# Substitutions in an antibody Fv against a VbhA domain protein

The target is an antitoxin VbhA domain-containing protein from unclassified Massilia.

Target sequence: MKLTEAERLRHVLQMQANFALEGLVPDQTDLKMQADYVLGHVSLRDMLSYAYAYAAAAKANEIDTLRRA

Starting Fv, numbered sequentially along each chain: VH: EVQLQQPGPVLVKPGPSVKISCKASGFTFTDYLIHWVKQSHGKSLEWIGLVDPKGGLTYYNQQFKGKATLTVDTSSSTAYMDLNSLTSEDSAVYYCTRLSVSEGGFSVWGTGTTVTVSS VL: QIVLTQSPALMAASPGEKVTITCSVSSSVSSLALHWYQQKSETSPKPWIYGASKLASGVPVRFSGSGSGTSYSLTISSMEAEDAATYYCQQAYFFPYTFGGGTKLEIK

In silico complex, binder last:
């Protein structure tokens, strides 16, 4: 069954809430993909794949910075 | 008939709070997110935020964090907005609305509640 | 925050004149998330044009919308007295959702 626009927006809102709990701030590419997901132009899989790759890279940079300090 | 019914005008003093209802009828309340919009006297419209009737998750325009609190009561199909610490800058018409980006944007608007804050 | 700038803020047109009002958006948005509303005195806004170019139910065909990216317009091919109203553009692409300042259109 095709997801409704409201269901897609709920997914984005939940993902934003989860990022906030982890102290993560989405970049502009994340925000665009989230908006395009709500419109049905980006798949859930692609949006989540980018978001988690971004979050993982941000966490890795934070750990690397602490090691060099 | 799809409707969002709001109370009529309210006159309040600065300082306390006011709670505005938005009663939905003619559609399944939990299928839509309810948005709120402020319209200052004859001027532009400002998006306040939204509430998801499934579980009460909210998202606010940063300009209204701390000023507005959005809640729902699914048993009565009613959304609420509480405005605290009222000042004259809160005088406006407040609308609840529901959004369908692919089928009309804000396609169903509440009847509007005029809030007047005067000393 | 995405700023929508409408031009002109106020205008008048005679019956039969072509009217064009514009909405400039500070960053590119999807046209599918760019909407227009009509508001008459003491009433709630009405959906008018959605997805930049699609007419809401009951909107006369003399209305049209166009644009993409950062530049959008609403056109009335032949002004009628009932078209006198305030028109708002709105974007629902990036949070927070934002509205233009409005264009008040009067009949001469």
């Amino acid at each position: 069954m095709k997801l409704t626009e409201a269901e897609r927006l709920r997914h984005v809102l939940q993902m934003q809430a989860n990022f906030a709990l982890e102290g993560l701030v989405p970049d502009q590419t994340d925000l665009k993909m989230q908006a395009d997901y709500v419109l049905g132009h980006v798949s859930l899989r692609d949006m989540l794949s980018y978001a988690y790759a971004y979050a993982a890279a941000a966490k890795a940079n934070e750990i690397d910075t602490l090691r060099r300090a | 008939e799809v409707q969002l019914q709001q109370p009529g005008p309210v006159l309040v003093k600065p300082g306390p709070s006011v709670k505005i209802s938005c009663k939905a009828s003619g559609f399944t309340f939990t299928d839509y997110l309810i948005h709120w919009v402020k319209q200052s006297h004859g001027k532009s419209l400002e998006w306040i935020g939204l509430v998801d009737p499934k579980g009460g998750l909210t998202y606010y325009n940063q300009q209204f964090k701390g000023k507005a609190t959005l809640t729902v009561d699914t048993s009565s199909s009613t959304a609420y907005m509480d405005l605290n610490s009222l000042t004259s800058e809160d005088s406006a018409v407040y609308y609840c609305t529901r959004l369908s980006v692919s089928e009309g944007g804000f396609s169903v608007w509440g009847t509007g509640t005029t809030v007047t804050v005067s000393s | 925050q995405i700023v929508l700038t409408q031009s002109p803020a106020l205008m008048a047109a005679s019956p039969g004149e072509k009217v064009t009002i514009t909405c400039s958006v500070s960053s590119s948005v999807s046209s599918l998330a760019l909407h227009w509303y009509q508001q008459k005195s003491e009433t709630s806004p009405k959906p008018w044009i959605y997805g930049a170019s699609k007419l809401a139910s009951g909107v006369p065909v003399r209305f049209s919308g166009s644009g993409s990216g950062t530049s959008y317009s609403l056109t009335i091919s032949s002004m009628e007295a009932e078209d006198a109203a305030t028109y708002y553009c709105q974007q629902a692409y990036f949070f927070p959702y934002t509205f233009g300042g409005g264009t008040k259109l009067e009949i001469k």

All structures and binding outcomes here are computational estimates, and none has been measured.

1. What happens with heavy Leu33→Phe and light Phe94→Tyr? The variant scores below the starting design, which remains the current lead. Heavy Leu33, in CDR-H1, rests against target Leu9 and Arg10, while light Phe94, in CDR-L3, covers target Leu31 and Lys32. Both substitutions add bulk, but the variant cannot be placed reliably, so its contacts are unknown.

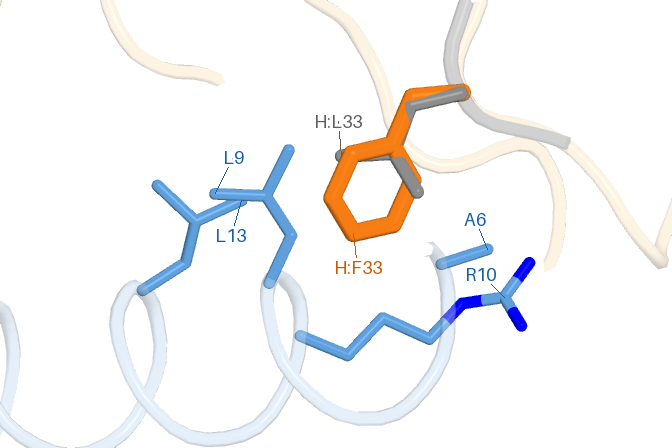
Heavy Leu33→Phe is overlaid on the lead's pose, with the old side chain gray, the new one orange, and target Ala6, Leu9, Arg10 and Leu13 blue. Each close-up shows one of several predicted models, with close polar atoms joined by dashes; some don't hold up in repeat predictions, and the text doesn't count them.

2. How does heavy Leu33→Phe fare alongside heavy Ser107→Thr? By the model, this pair is less likely to bind than the current lead. Heavy Ser107, in CDR-H3, has no consistent target contact, and the new pose is uncertain. Suspicion falls on the recurring phenylalanine, whose rigid ring may not fit where leucine does, though it is not tested alone.

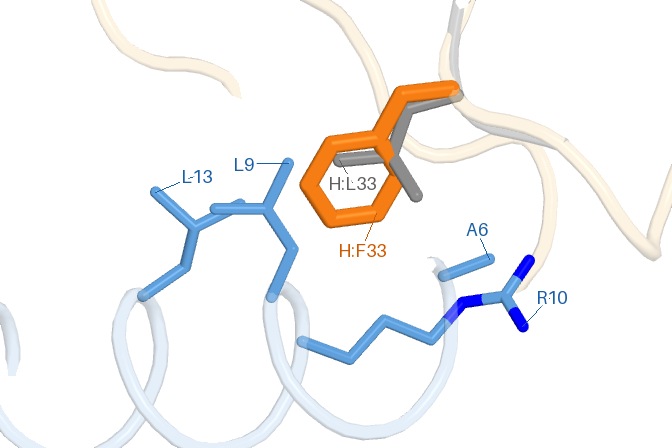
Heavy Leu33→Phe is superimposed on the lead's pose beside target Ala6, Leu9, Arg10 and Leu13.

3. What follows from heavy Tyr59→Phe with light Tyr97→Ser? The result scores below the current lead. Heavy Tyr59, in CDR-H2, lies against target Leu13, and light Tyr97, in CDR-L3, grazes target Leu9. One loses a hydroxyl and the other its ring, and without a dependable pose neither loss can be singled out.

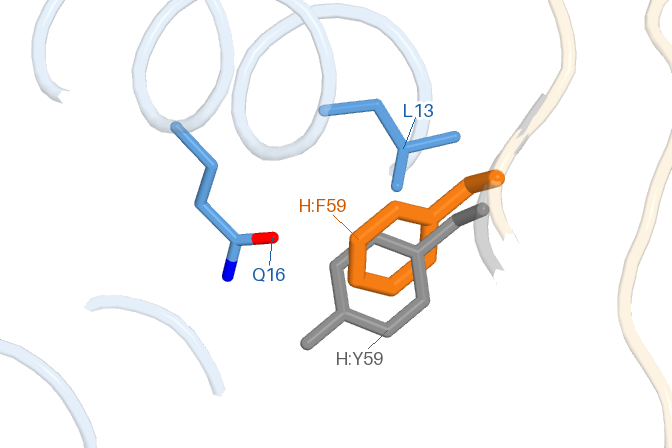
Heavy Tyr59→Phe is overlaid on the lead's pose near target Leu13 and Gln16.

4. What do heavy Gly105→Tyr and Phe106→Tyr do in CDR-H3? They make binding less likely in the model. Neither original residue touches the target steadily, and the variant has no clear placement, so contacts do not explain the result. Replacing a flexible glycine may alter the loop's shape.

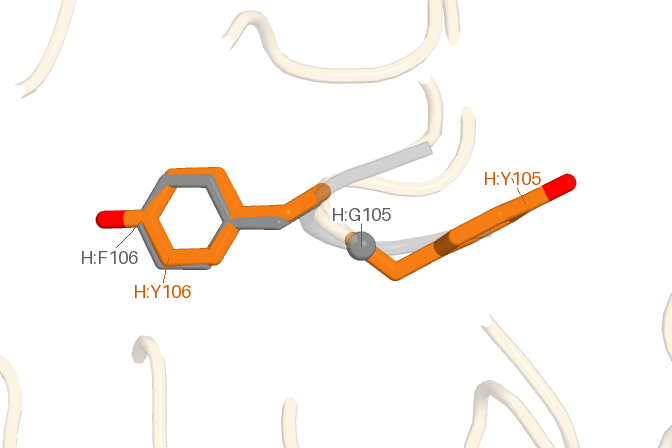
Heavy Gly105→Tyr and Phe106→Tyr are overlaid on the lead's pose, with no target residue close enough to draw.

5. How do heavy Leu33→Trp and Leu50→Phe combine with light Leu32→Lys and Tyr93→Trp? Together they score below the current lead. In the lead, heavy Leu33 meets target Leu9 and Arg10, and heavy Leu50 meets target Leu13. Light Leu32, in CDR-L1, touches target Leu39 and His41, while light Tyr93 lies along target Ala35, Asp36 and Leu39 and hydrogen-bonds to that aspartate. The new contacts are unresolved, but larger rings could crowd these helices, and tryptophan lacks tyrosine's hydroxyl.

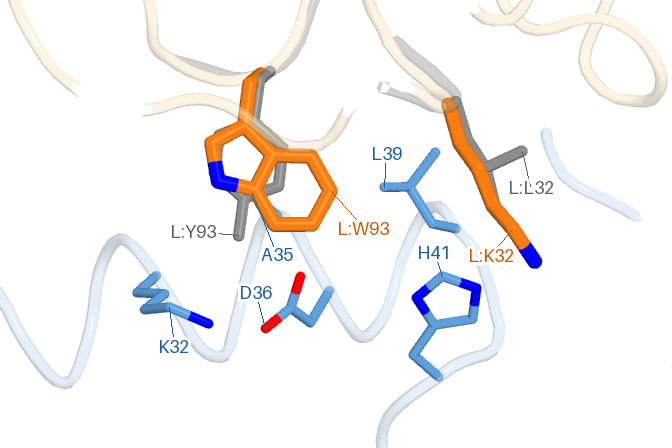
Light Tyr93→Trp and Leu32→Lys are set on the lead's pose with target Lys32, Ala35, Asp36, Leu39 and His41.

6. What about light Leu32→Arg with light Tyr93→Phe? This variant is predicted to be less likely to bind than the current lead. Phenylalanine keeps the ring but has no hydroxyl to offer target Asp36, and arginine brings a positive charge to the position facing target Leu39 and His41. Either could be costly, though the pose is too uncertain to tell.

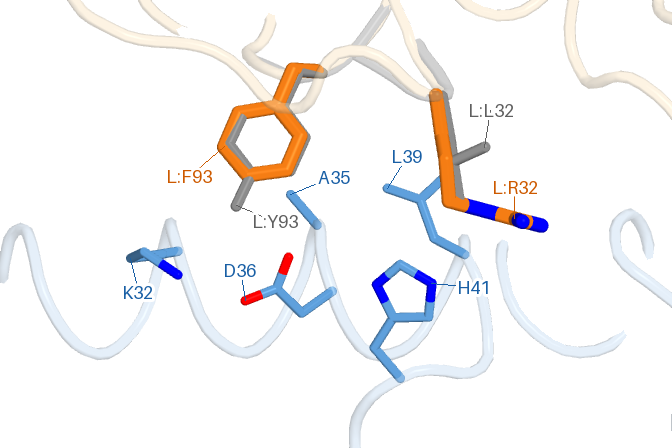
Light Tyr93→Phe and Leu32→Arg are overlaid on the lead's pose with target Lys32, Ala35, Asp36, Leu39 and His41.

7. Where do heavy Tyr32→Asp and Tyr59→Leu leave the design? It scores below the current lead. The variant gives up one ring that brushes target Arg10 from CDR-H1 and another that rests on target Leu13. No trustworthy pose shows what the replacements do.

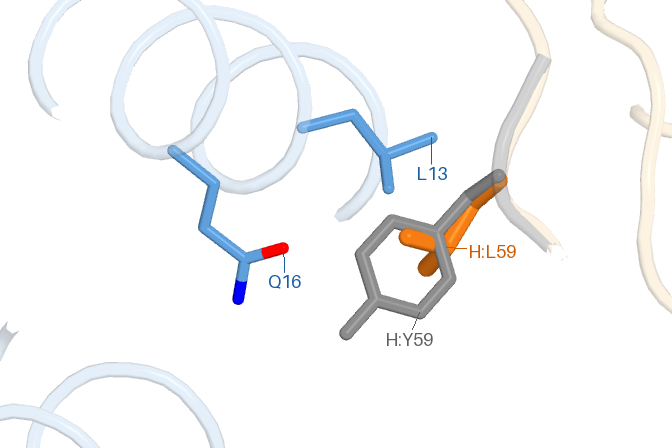
Heavy Tyr59→Leu is superimposed on the lead's pose near target Leu13 and Gln16.

8. What comes of heavy Tyr59→Glu and Val101→Ala? The variant scores above the starting design and becomes the current lead. Heavy Glu59 still lies against target Leu13, so that contact does not require a ring. In CDR-H3, heavy Val101 leans on target Glu5, whereas the smaller alanine only skims target Thr4. Reduced bulk or the new charge may help, but the contacts offer no clear explanation.

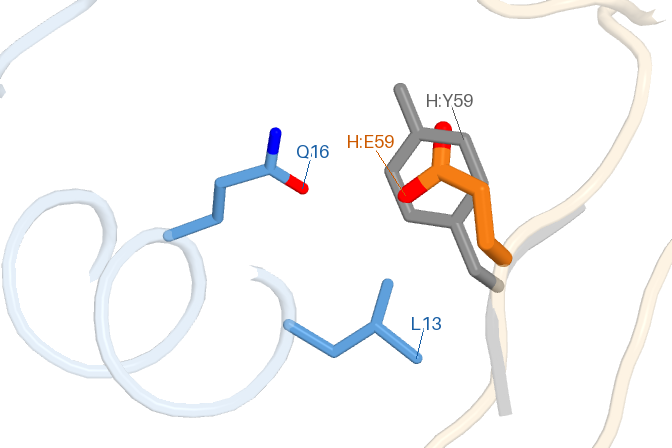
Heavy Tyr59→Glu appears with target Leu13 and Gln16.

9. How does the design respond to heavy Leu33→Phe, Leu57→Phe and Leu99→Asp plus light Tyr97→Leu? Binding becomes far less likely, by the model. In the current lead, heavy Leu57 sits against target Gln14 and Ala17. Heavy Leu33 presses on target Leu9, which heavy Leu99 and light Tyr97 also touch lightly. The variant's placement is unreliable, but a charged aspartate near that nonpolar leucine is a plausible liability, as is the extra bulk.

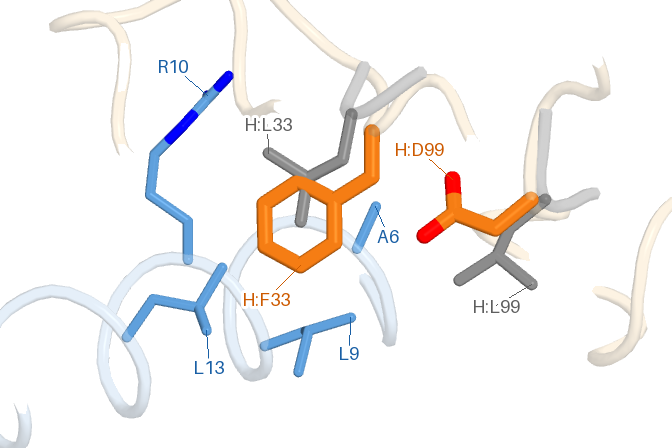
Heavy Leu33→Phe and Leu99→Asp are overlaid on the lead's pose with target Ala6, Leu9, Arg10 and Leu13.

10. What is the effect of heavy Leu57→Pro with light Leu32→Glu? This pair scores far above the current lead, and both substitutions are carried forward. Heavy Pro57, in CDR-H2, keeps the contacts with target Gln14 and Ala17 and adds target Leu13. Light Glu32 gives up target Leu39 but stays against target His41 and now hydrogen-bonds to it. Heavy Leu33 also regains its contact with target Arg10. Compact proline may seat the loop closer to the helix while glutamate gives histidine a polar partner, but their shares cannot be separated.

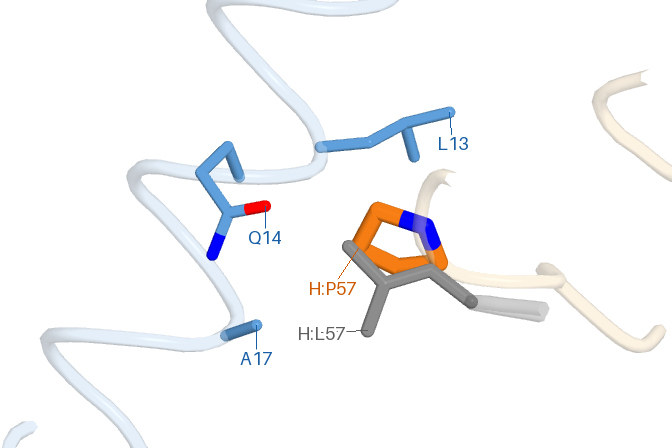
Heavy Leu57→Pro is shown with target Leu13, Gln14 and Ala17.

11. What happens with heavy Leu33→Lys and Leu50→Phe? The model rates this variant far less likely to bind than the current lead. The two leucines cover target Leu9, Arg10 and Leu13 on one helix face. Lysine could be repelled by the arginine and phenylalanine could crowd the patch, although no reliable pose confirms either idea.

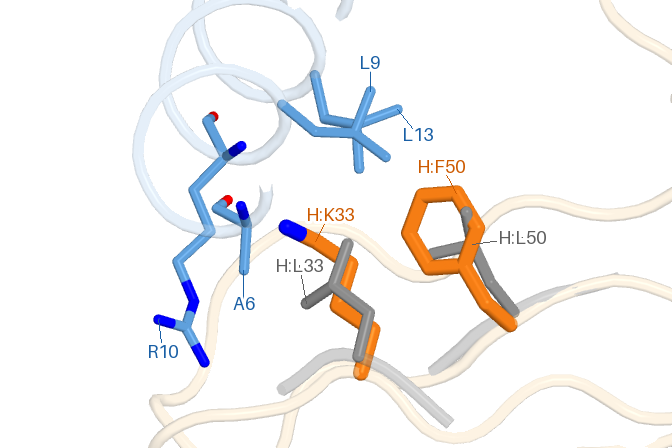
Heavy Leu33→Lys and Leu50→Phe are set on the lead's pose beside target Ala6, Leu9, Arg10 and Leu13.

12. How do heavy Thr30→Gln and Lys54→Asp compare with the current lead? They score far below it. Heavy position 30 keeps its backbone hydrogen bond to target Arg10. Heavy Lys54 lies against that arginine despite their like charges, whereas the shorter aspartate hardly reaches it. The lost packing may outweigh the more favorable charge, though the glutamine could also contribute.

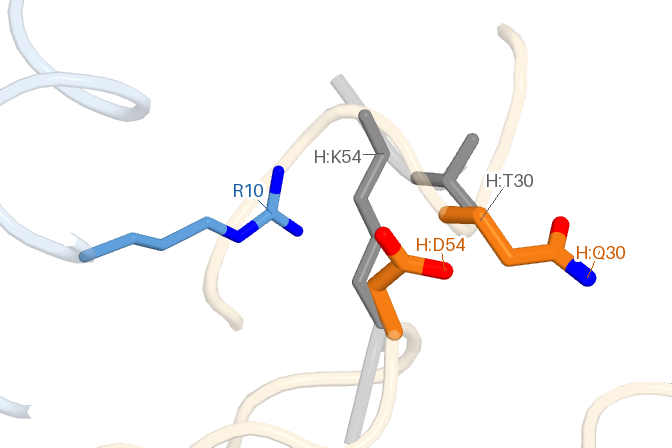
Heavy Thr30→Gln and Lys54→Asp appear with target Arg10.

13. What results from heavy Ser100→Arg and light Glu32→Gln? Predicted binding is far less likely than for the current lead. Heavy Ser100 grazes target Glu5, but arginine finds no steady partner. The pose shifts, and light Gln32 hydrogen-bonds to the backbone of target Val25 in place of the bond to target His41. Glutamate's charge may help hold the earlier arrangement, or the bulky arginine may disturb it.

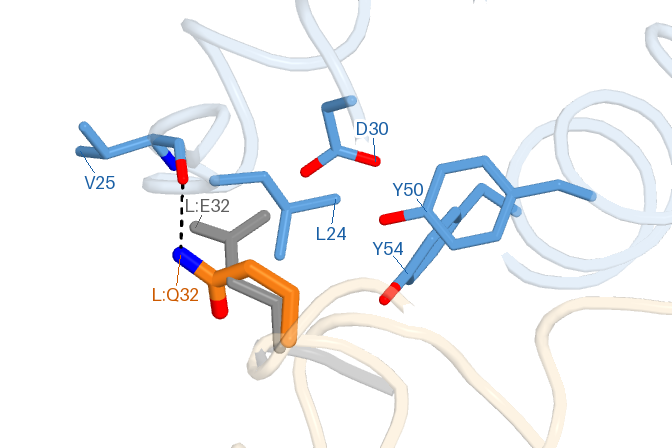
Light Glu32→Gln is shown with the old binder laid onto the new pose, near target Leu24, Val25, Asp30, Tyr50 and Tyr54.

14. What about heavy Asp31→Glu and Tyr32→His with light Phe94→Tyr and Phe95→Gln? The variant scores above the current lead and replaces it. Both heavy positions still just brush target Ala6 and Arg10, and light Tyr94 covers target Leu31 and Lys32 as phenylalanine does. At light position 95, close packing against target Leu9 and Leu13 gives way to glancing contact with those residues and target Gln16. The contacts do not account for the gain, though more polar side chains may suit partly exposed sites.

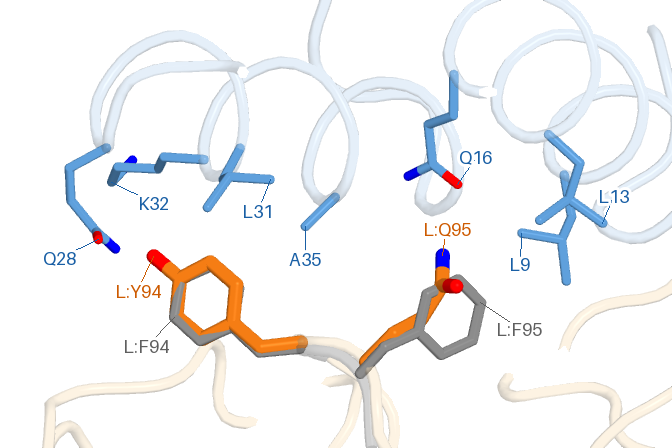
Light Phe94→Tyr and Phe95→Gln appear with target Leu9, Leu13, Gln16, Gln28, Leu31, Lys32 and Ala35.

15. How do heavy Leu33→Phe and Ala101→Val fare? They score far below the current lead. There, heavy Leu33 meets target Leu9 and Arg10, and heavy Ala101 now makes a backbone hydrogen bond to target Glu5. Larger side chains might disrupt both contacts, but the variant cannot be positioned with confidence.

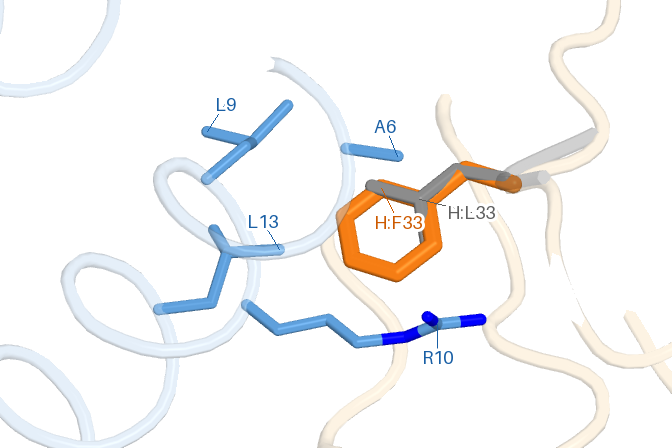
Heavy Leu33→Phe is overlaid on the lead's pose with target Ala6, Leu9, Arg10 and Leu13.

The best design is variant 14, which also carries the substitutions of variants 8 and 10. It scores far above the start, and its interface is predicted with confidence.

Final sequence: VH: EVQLQQPGPVLVKPGPSVKISCKASGFTFTEHLIHWVKQSHGKSLEWIGLVDPKGGPTEYNQQFKGKATLTVDTSSSTAYMDLNSLTSEDSAVYYCTRLSASEGGFSVWGTGTTVTVSS VL: QIVLTQSPALMAASPGEKVTITCSVSSSVSSEALHWYQQKSETSPKPWIYGASKLASGVPVRFSGSGSGTSYSLTISSMEAEDAATYYCQQAYYQPYTFGGGTKLEIK

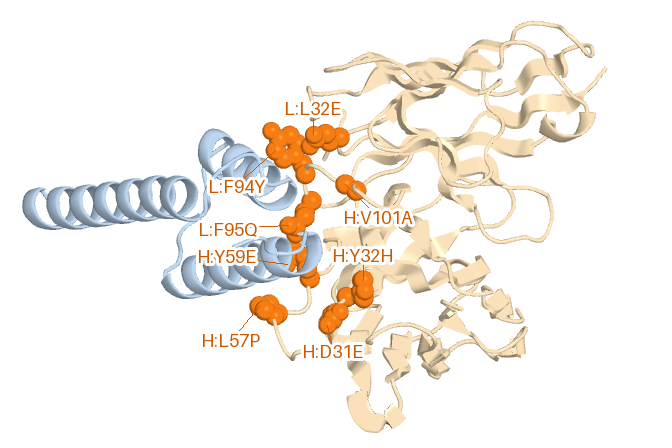
The whole final complex shows the target in pale blue and the binder in pale orange, with side chains that differ from the start as orange spheres.

On the heavy chain, the predictions favor modestly sized nonpolar side chains along the target helix from Leu9 to Ala17, supplied by heavy Leu33, Leu50 and Pro57. Heavy Glu59 also lies against target Leu13, and small heavy Ala101 makes a backbone hydrogen bond to target Glu5. Target Arg10 is held by a salt bridge from heavy Asp52, a backbone hydrogen bond from heavy Thr30 and packing from heavy Lys54.

On the light chain, they favor an acidic Glu32 facing target His41, a Tyr93 that can hydrogen-bond to target Asp36, and an aromatic ring at light position 94 over target Leu31 and Lys32.

They disfavor variants with a ring or lysine at heavy position 33, phenylalanine at heavy 50, aspartate at heavy 54 or 99, a positive charge at light 32, or a replacement for light Tyr93. Every variant changes at least two residues, so each of these preferences is inferred from combinations.